# Mutations in a minibinder against a Costars family protein

The target is a Costars family protein from Mesangiospermae.

Target sequence: MFSQAVHSLRVESEGDGERERERARKGMTMNVEEEVGRLKEEMQRLGQLQPDGSYKVKFGVLFNDDRCANIFEALVGTLRAAKRRKVVKYEGELLLQGVHDNVEITLLPPAASTTD

Starting binder sequence: SAEVARTERLFPPLIANHAQFARRIRRKYQRRREEERGSGNEAEIEREYQAYLARQLEYFREDLSLLERLLREAIRRAAQ

Predicted complex (target, then binder):
């Protein structure tokens, strides 16, 4: 569970500041749903699109990307949350830089909508 | 067993990974302090920094618990 500190910080931020000042901090105060949404965007940028609409990217590519390093304070925590929500899939439970760099992360395609 | 040894070898990189995350957060807030010097936001910046450090410590505790469970399972399998 990685989200408890995020929720506490968000409450404090809303009580302490004006909305304008908070825009500079939003990348650090994202809730888990916002983090997963940003992860999807970055996986679409860095990943390889598959015929089924999924994207594939190695963990090491995500971890070593400078933009991801500035967005996600704890990428592995965000990845675990996304896996629990069935937004991504990957083998294993633990992802460590330098050990699991070649583990492939799959961004699952959007769920089918209702028929037209 | 080989599985036990492989699992034990994950502790140093786990610690190194979380140390790296903590350094990235520190650098990010050092830059923000410089950029917003004189803004009146200094106390809020520090509170936010401490909250992010606390969150990083929570992630470390979770990863450590996970690795300890994997080690226990590896030991159990080796005894079968």
């Amino acid at each position: 569970m990685f989200s408890q500190a995020v929720h506490s910080l968000r409450v404090e931020s809303e009580g302490d500041g004006e909305r304008e000042r908070e825009r500079a901090r939003k990348g650090m105060t994202m809730n888990v749903e916002e983090e997963v949404g940003r992860l999807k965007e970055e996986m679409q940028r860095l990943g390889q699109l598959q015929p089924d609409g999924s994207y594939k990217v190695k963990f090491g590519v995500l971890f070593n990307d400078d933009r991801c390093a500035n967005i996600f304070e704890a990428l592995v925590g965000t990845l675990r949350a996304a896996k629990r929500r069935k937004v991504v899939k990957y083998e294993g439970e633990l992802l460590l830089q330098g050990v699991h760099d070649n583990v492939e992360i799959t961004l699952l395609p959007p769920a089918a909508s209702t028929t037209d | 067993s080989a599985e036990v040894a492989r699992t034990e070898r994950l502790f140093p990189p786990l610690i190194a990974n979380h140390a790296q995350f903590a350094r990235r957060i520190r650098r990010k807030y050092q830059r923000r302090r410089e950029e917003e010097r004189g803004s009146g936001n200094e106390a809020e910046i520090e509170r936010e920094y401490q909250a992010y450090l606390a969150r990083q410590l929570e992630y470390f505790r979770e990863d450590l618990s996970l690795l300890e469970r994997l080690l226990r399972e590896a030991i159990r399998r080796a005894a079968q």

All structures here are computed models of binder and target, and all binding outcomes are predictions drawn from them rather than measurements.

## E62M

When E62M goes into the binder, predicted affinity holds. On binder helix 2, E62 touches target M1 and hydrogen-bonds to its backbone. Methionine cannot keep that bond and only grazes target R80, while the pose shifts and binder Y52 leaves target M28. These contacts appear dispensable, and the starting design remains the incumbent.

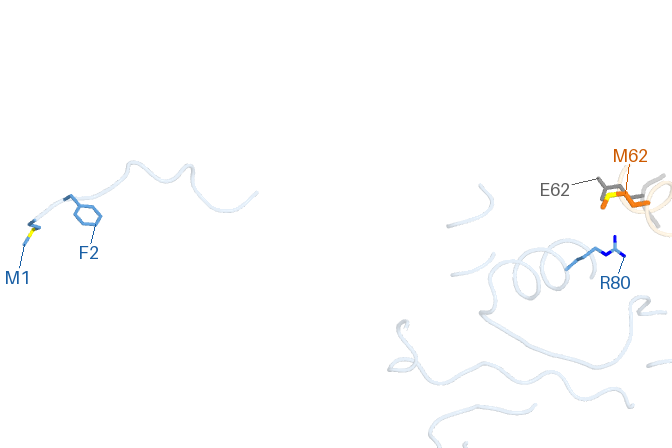
E62M, with the old side chain in gray, the new one in orange, and target M1, F2 and R80 in blue. In every panel, a dashed line is a polar contact in that particular model; the discussion ignores those that don't recur across predictions.

## R55K

R55K leaves modelled affinity about unchanged. The helix 2 arginine hydrogen-bonds to the backbone of target M28; in a shifted pose, lysine forms a salt bridge with target E35. One polar interaction seems to substitute for another, and the incumbent stays.

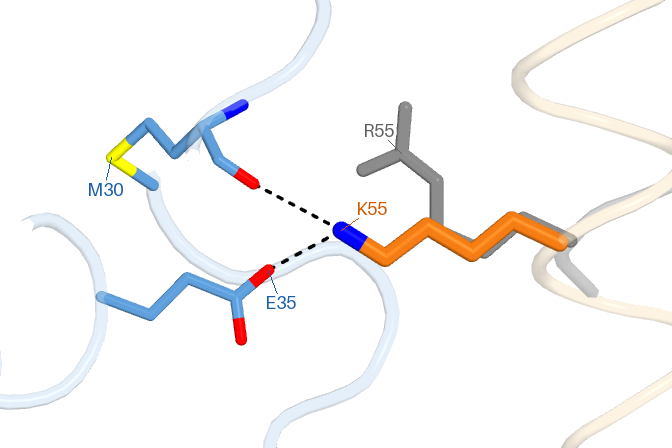
R55K near target M30 and E35, with the old binder laid onto the new pose.

## N17M

Against the target, the N17M candidate is predicted to perform far better than the incumbent. On binder helix 1, N17 touches target Q97 and hydrogen-bonds to its backbone. Methionine gives up the bond but nestles among target F63, V76, L96 and Q97, so its flexible, nonpolar chain probably fills a largely hydrophobic site.

As the pose shifts, binder F21 reaches target A74, binder Y59 meets target G77, and binder R55 hydrogen-bonds to the backbone of target M30. N17M is carried forward.

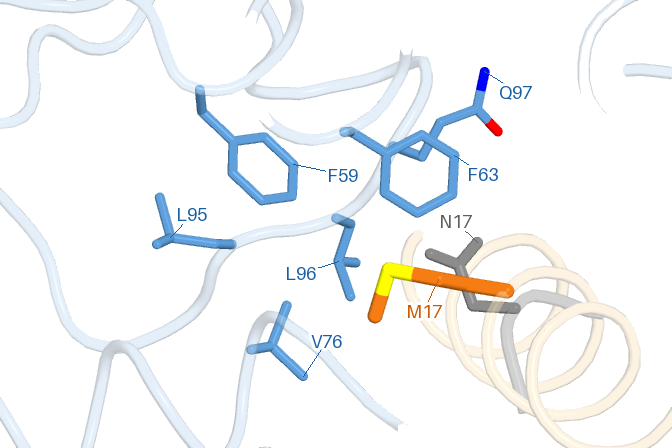
N17M among target F63, V76, L96 and Q97, with the old binder laid onto the new pose.

## L66I

With L66I in the binder, predicted affinity rises. The helix 2 leucine rests against target E93 and L94, whereas isoleucine contacts target R80 and L94. The pose adjusts, bringing binder Q56 against target A74. Both side chains are nonpolar and equal in size, which suggests that branching nearer the backbone fits better here. L66I joins the incumbent.

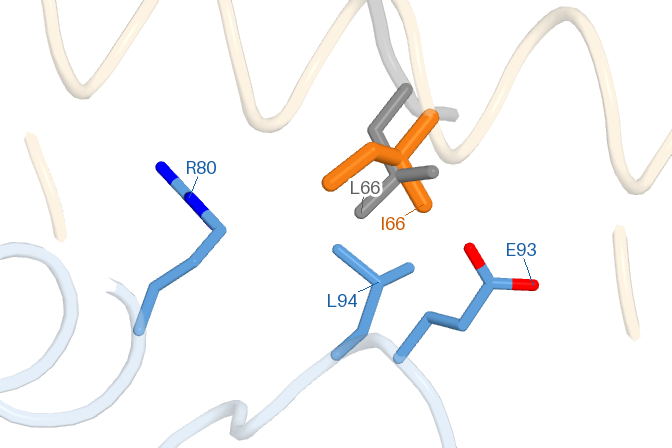
L66I beside target R80, E93 and L94.

## A51K

A51K has little effect on computed affinity. A51, on binder helix 2, has no steady contact with the target, and the longer lysine only brushes target T29 in a shifted pose. The position seems peripheral, and alanine is retained.

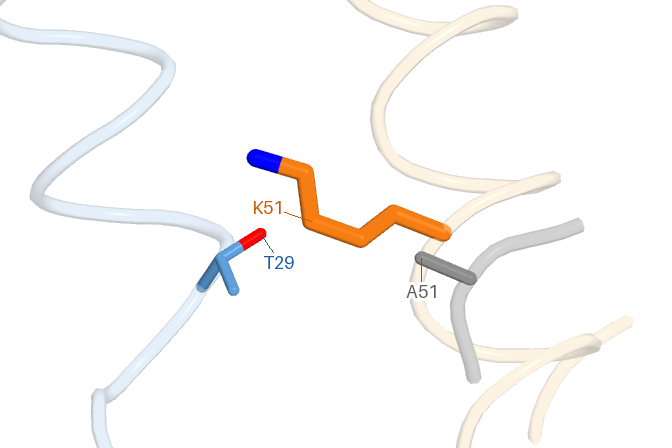
A51K beside target T29.

## E48D

The E48D candidate is predicted to perform on par with the incumbent. On binder helix 2, E48 skims target M28 and T29. The shorter aspartate hydrogen-bonds to that threonine, and binder R32 meets target M28. The added contacts bring no evident benefit, and the mutation is set aside.

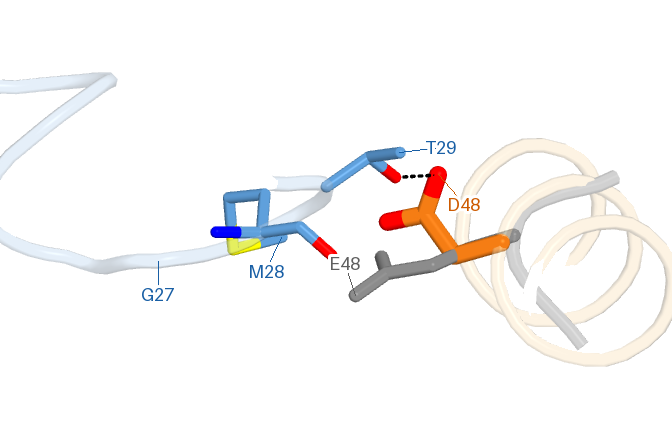
E48D near target G27, M28 and T29.

## S39N

When S39N is introduced, expected affinity holds. Neither serine nor asparagine at this binder loop position makes lasting contact with the target, which probably explains the indifference. The incumbent stays.

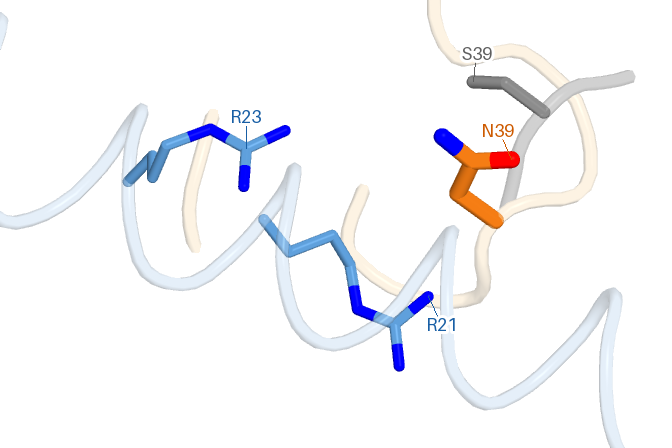
S39N with target R21 and R23.

## M17Q and N41Y

Together, M17Q and N41Y lower predicted affinity. Binder Q17 still touches target F63 and L96 and hydrogen-bonds to the backbone of target L95 and Q97, but loses target V76. In the binder loop, Y41 reaches target R25 where asparagine had no steady partner, and binder E44 gains target G27.

A polar amide may suit the hydrophobic site less well than methionine, although the two mutations are not tested separately. Neither is kept.

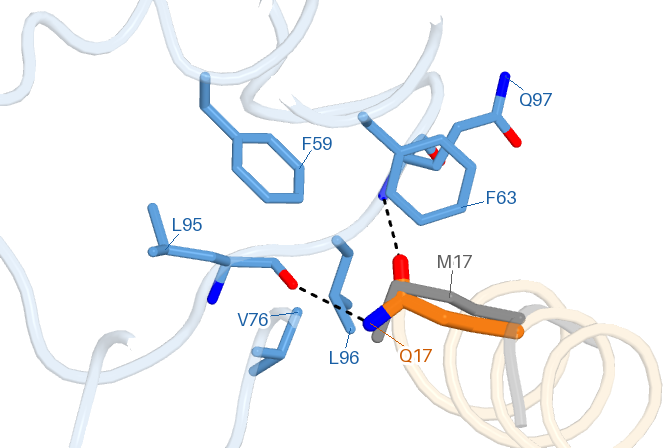
M17Q among target F63, V76, L95, L96 and Q97.

## L14H

The L14H candidate fares worse than the incumbent in the prediction. Both leucine and histidine at this helix 1 position lie against target L96, though the pose shifts. The more polar imidazole is plausibly a poorer partner for that aliphatic side chain. Binder L14 stays.

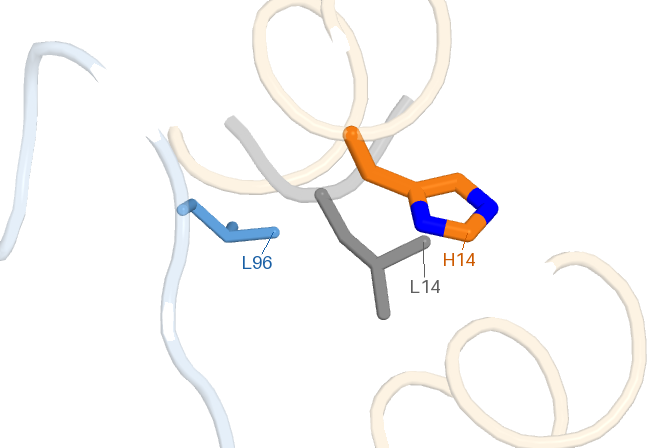
L14H beside target L96.

## L14F and I66Q

When L14F and I66Q enter the binder, predicted affinity falls sharply. Binder F14 keeps the contact with target L96, while Q66 exchanges target R80 and L94 for E93. In the shifted pose, binder Y52 loses target T29 and its bond to the target M30 backbone, bonding instead to the backbone of target E73. Binder K28 settles against target M28 and E73.

Lost nonpolar contact at target L94 and the bulk of phenylalanine could each contribute. The pair is dropped.

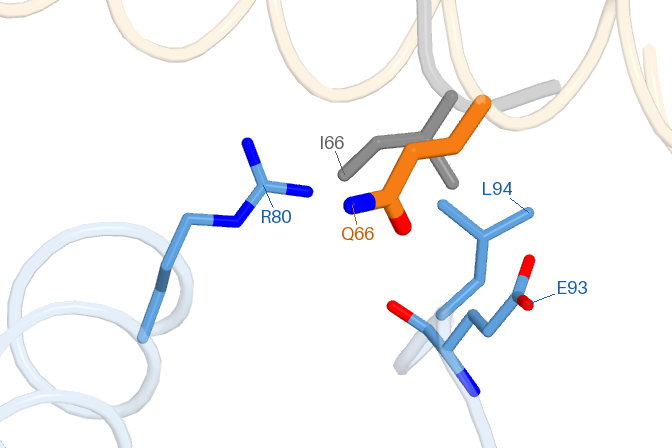
I66Q near target R80, E93 and L94.

## L10V

L10V greatly lowers modelled affinity. On binder helix 1, L10 spans target L96 and V99, but valine reaches only L96. Since valine is also hydrophobic, its shorter reach is the likely cause. The incumbent keeps leucine.

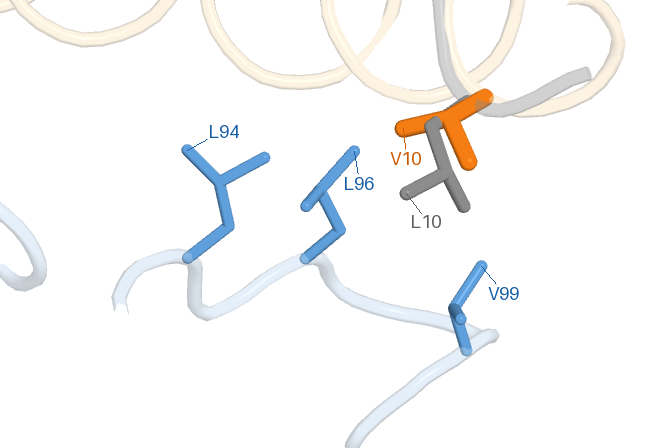
L10V near target L94, L96 and V99.

## M17W and R55F

The candidate with M17W and R55F is predicted to perform far worse than the incumbent. Binder W17 retains target F63 and Q97 but loses V76 and L96. Binder F55 contacts target F2, V6 and A74, giving up arginine's salt bridge to target E35 and hydrogen bond to the target M30 backbone.

The pose shifts: binder Q20 and F21 leave target F63, and F21 also leaves target V76, although binder Y52 gains a hydrogen bond to target E73. An oversized indole, the lost polar links, or both may be responsible. Neither mutation is kept.

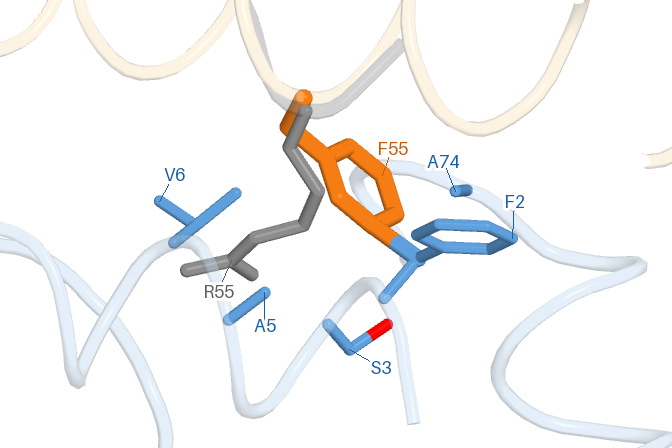
R55F near target F2, V6 and A74, with the old binder laid onto the new pose.

## F21N and Y52M

With F21N and Y52M in place, computed affinity falls. On binder helix 1, F21 lies against target F63, A74 and V76, whereas asparagine makes only glancing contact with target F63, E73 and A74. On helix 2, M52 preserves tyrosine's contacts with target T29 and E73 but lacks its hydrogen bond to the target M30 backbone. Binder Q56 also loses target A74. Either aromatic residue may matter, and both are retained.

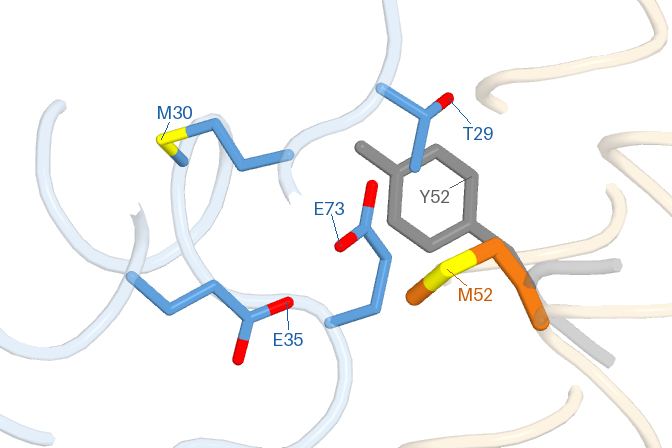
Y52M among target T29, M30, E35 and E73.

## I25L and Q56I

I25L and Q56I together raise predicted affinity. On binder helix 1, L25 touches target E73 just as isoleucine does. On helix 2, I56 only grazes target E73 and A74, where glutamine rests against A74. The pose shifts, but the contacts do not explain the gain, and neither mutation can be credited alone. Both pass into the new incumbent.

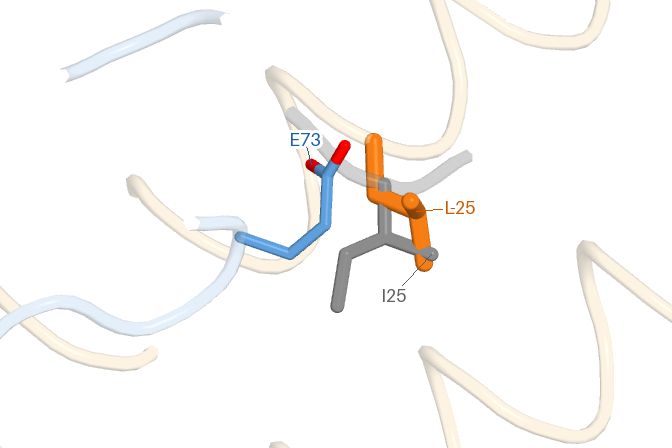
I25L beside target E73.

## E48K

The E48K candidate is modelled as roughly equal to the incumbent. Binder E48 now lies against target M28, and lysine moves to target G27 as the pose shifts. Tolerance of both aspartate and lysine suggests that charge matters little here. Glutamate stays.

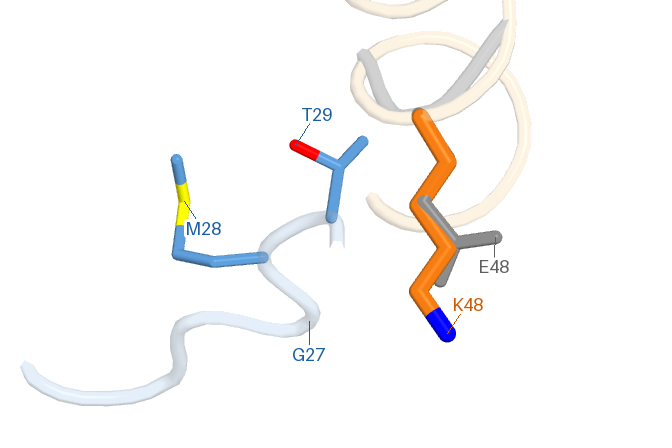
E48K near target G27, M28 and T29, with the old binder laid onto the new pose.

## L10F

When L10F goes into the binder, predicted affinity holds. Despite a shift in pose, phenylalanine covers target L96 and V99 as leucine does. Set beside the valine result, this suggests that reaching both matters and further bulk adds little. The incumbent is unchanged.

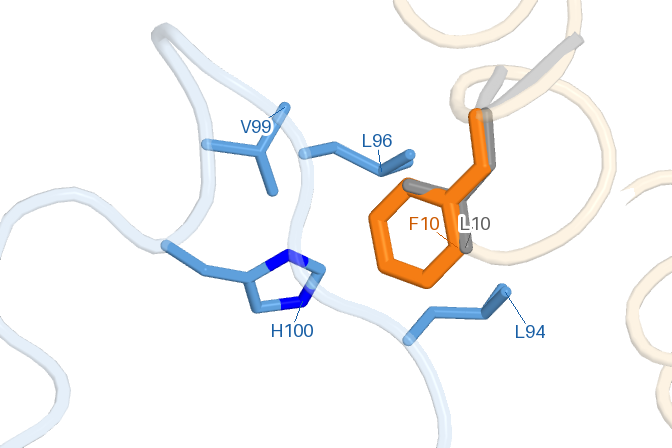
L10F near target L94, L96, V99 and H100.

## L10R and Y59Q

L10R and Y59Q jointly leave expected affinity about the same. Binder R10 still spans target L96 and V99, presumably using its long aliphatic stem. On helix 2, Y59 lies against target A74 and G77; glutamine touches target A74 and V76 and hydrogen-bonds to the backbone of V76 and G77.

In the shifted pose, binder F21 trades target A74 for L75, and binder K28 gains a hydrogen bond to target N70. The mutations may each be neutral or may offset one another, and neither is adopted.

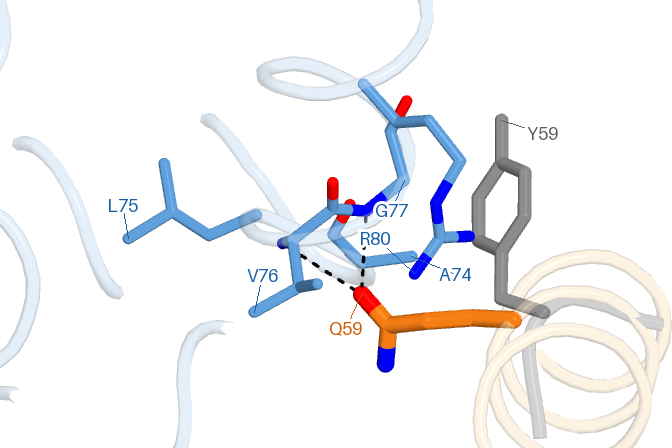
Y59Q near target A74, L75, V76, G77 and R80.

## F21V and R69P

The candidate with F21V and R69P is predicted to do worse than the incumbent. Binder V21 keeps target F63 but no longer reaches A74 or V76. On helix 2, P69 loses arginine's salt bridge with target E93 and finds no steady replacement, and the pose shifts. Reduced nonpolar coverage, the lost charge pair and proline's tendency to disrupt helices are all possible causes. The incumbent stands.

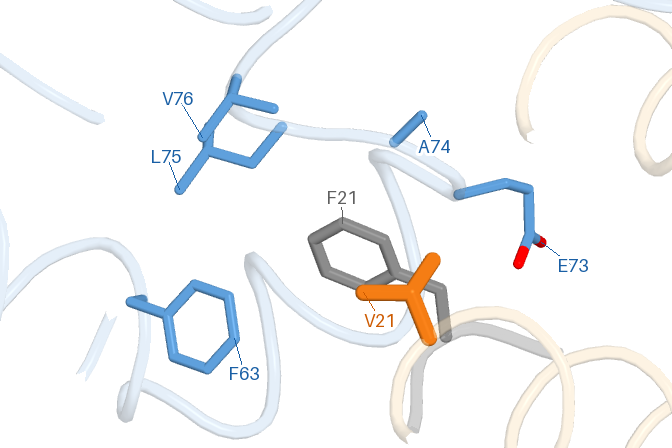
F21V near target F63, E73, A74, L75 and V76.

## The binder with N17M, I25L, Q56I and L66I

The best design in the series carries these four mutations. It is predicted to bind far better than the start, and its interface is modelled with confidence.

Final binder sequence: SAEVARTERLFPPLIAMHAQFARRLRRKYQRRREEERGSGNEAEIEREYQAYLARILEYFREDLSILERLLREAIRRAAQ

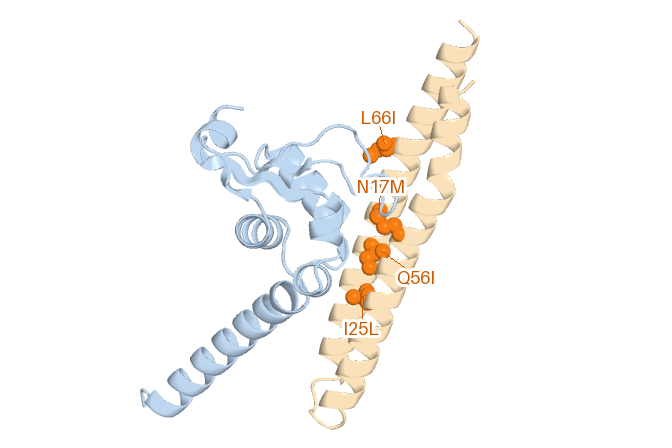
The final complex, with the target in pale blue, the binder in pale orange, and the side chains changed by N17M, I25L, Q56I and L66I as orange spheres.

## What the target wants

The predictions favor nonpolar coverage of target F63, V76, L96 and V99 by binder helix 1. Flexible methionine at binder position 17 gives the largest isolated gain. Position 10 needs a side chain long enough to reach target V99, position 14 does best with leucine, and position 21 appears to prefer phenylalanine, though that evidence comes from paired mutations.

On helix 2, the predictions favor isoleucine at position 66 against target L94, and I56 in combination with L25 on helix 1. Polar links surround this core in the best model: binder K28 pairs with target E73, binder R55 with target E35, binder E62 and D63 with target R80, and binder R69 with target E93, while binder Y52 bonds to the target M30 backbone. Their individual worth is not established. The mutations tried at binder positions 39, 48 and 51 make little difference.

The predictions argue against valine at binder position 10 and histidine at 14. With the caution due to paired mutations, they also disfavor a polar or very bulky residue at 17, a small one at 21, glutamine at 66 and proline at 69.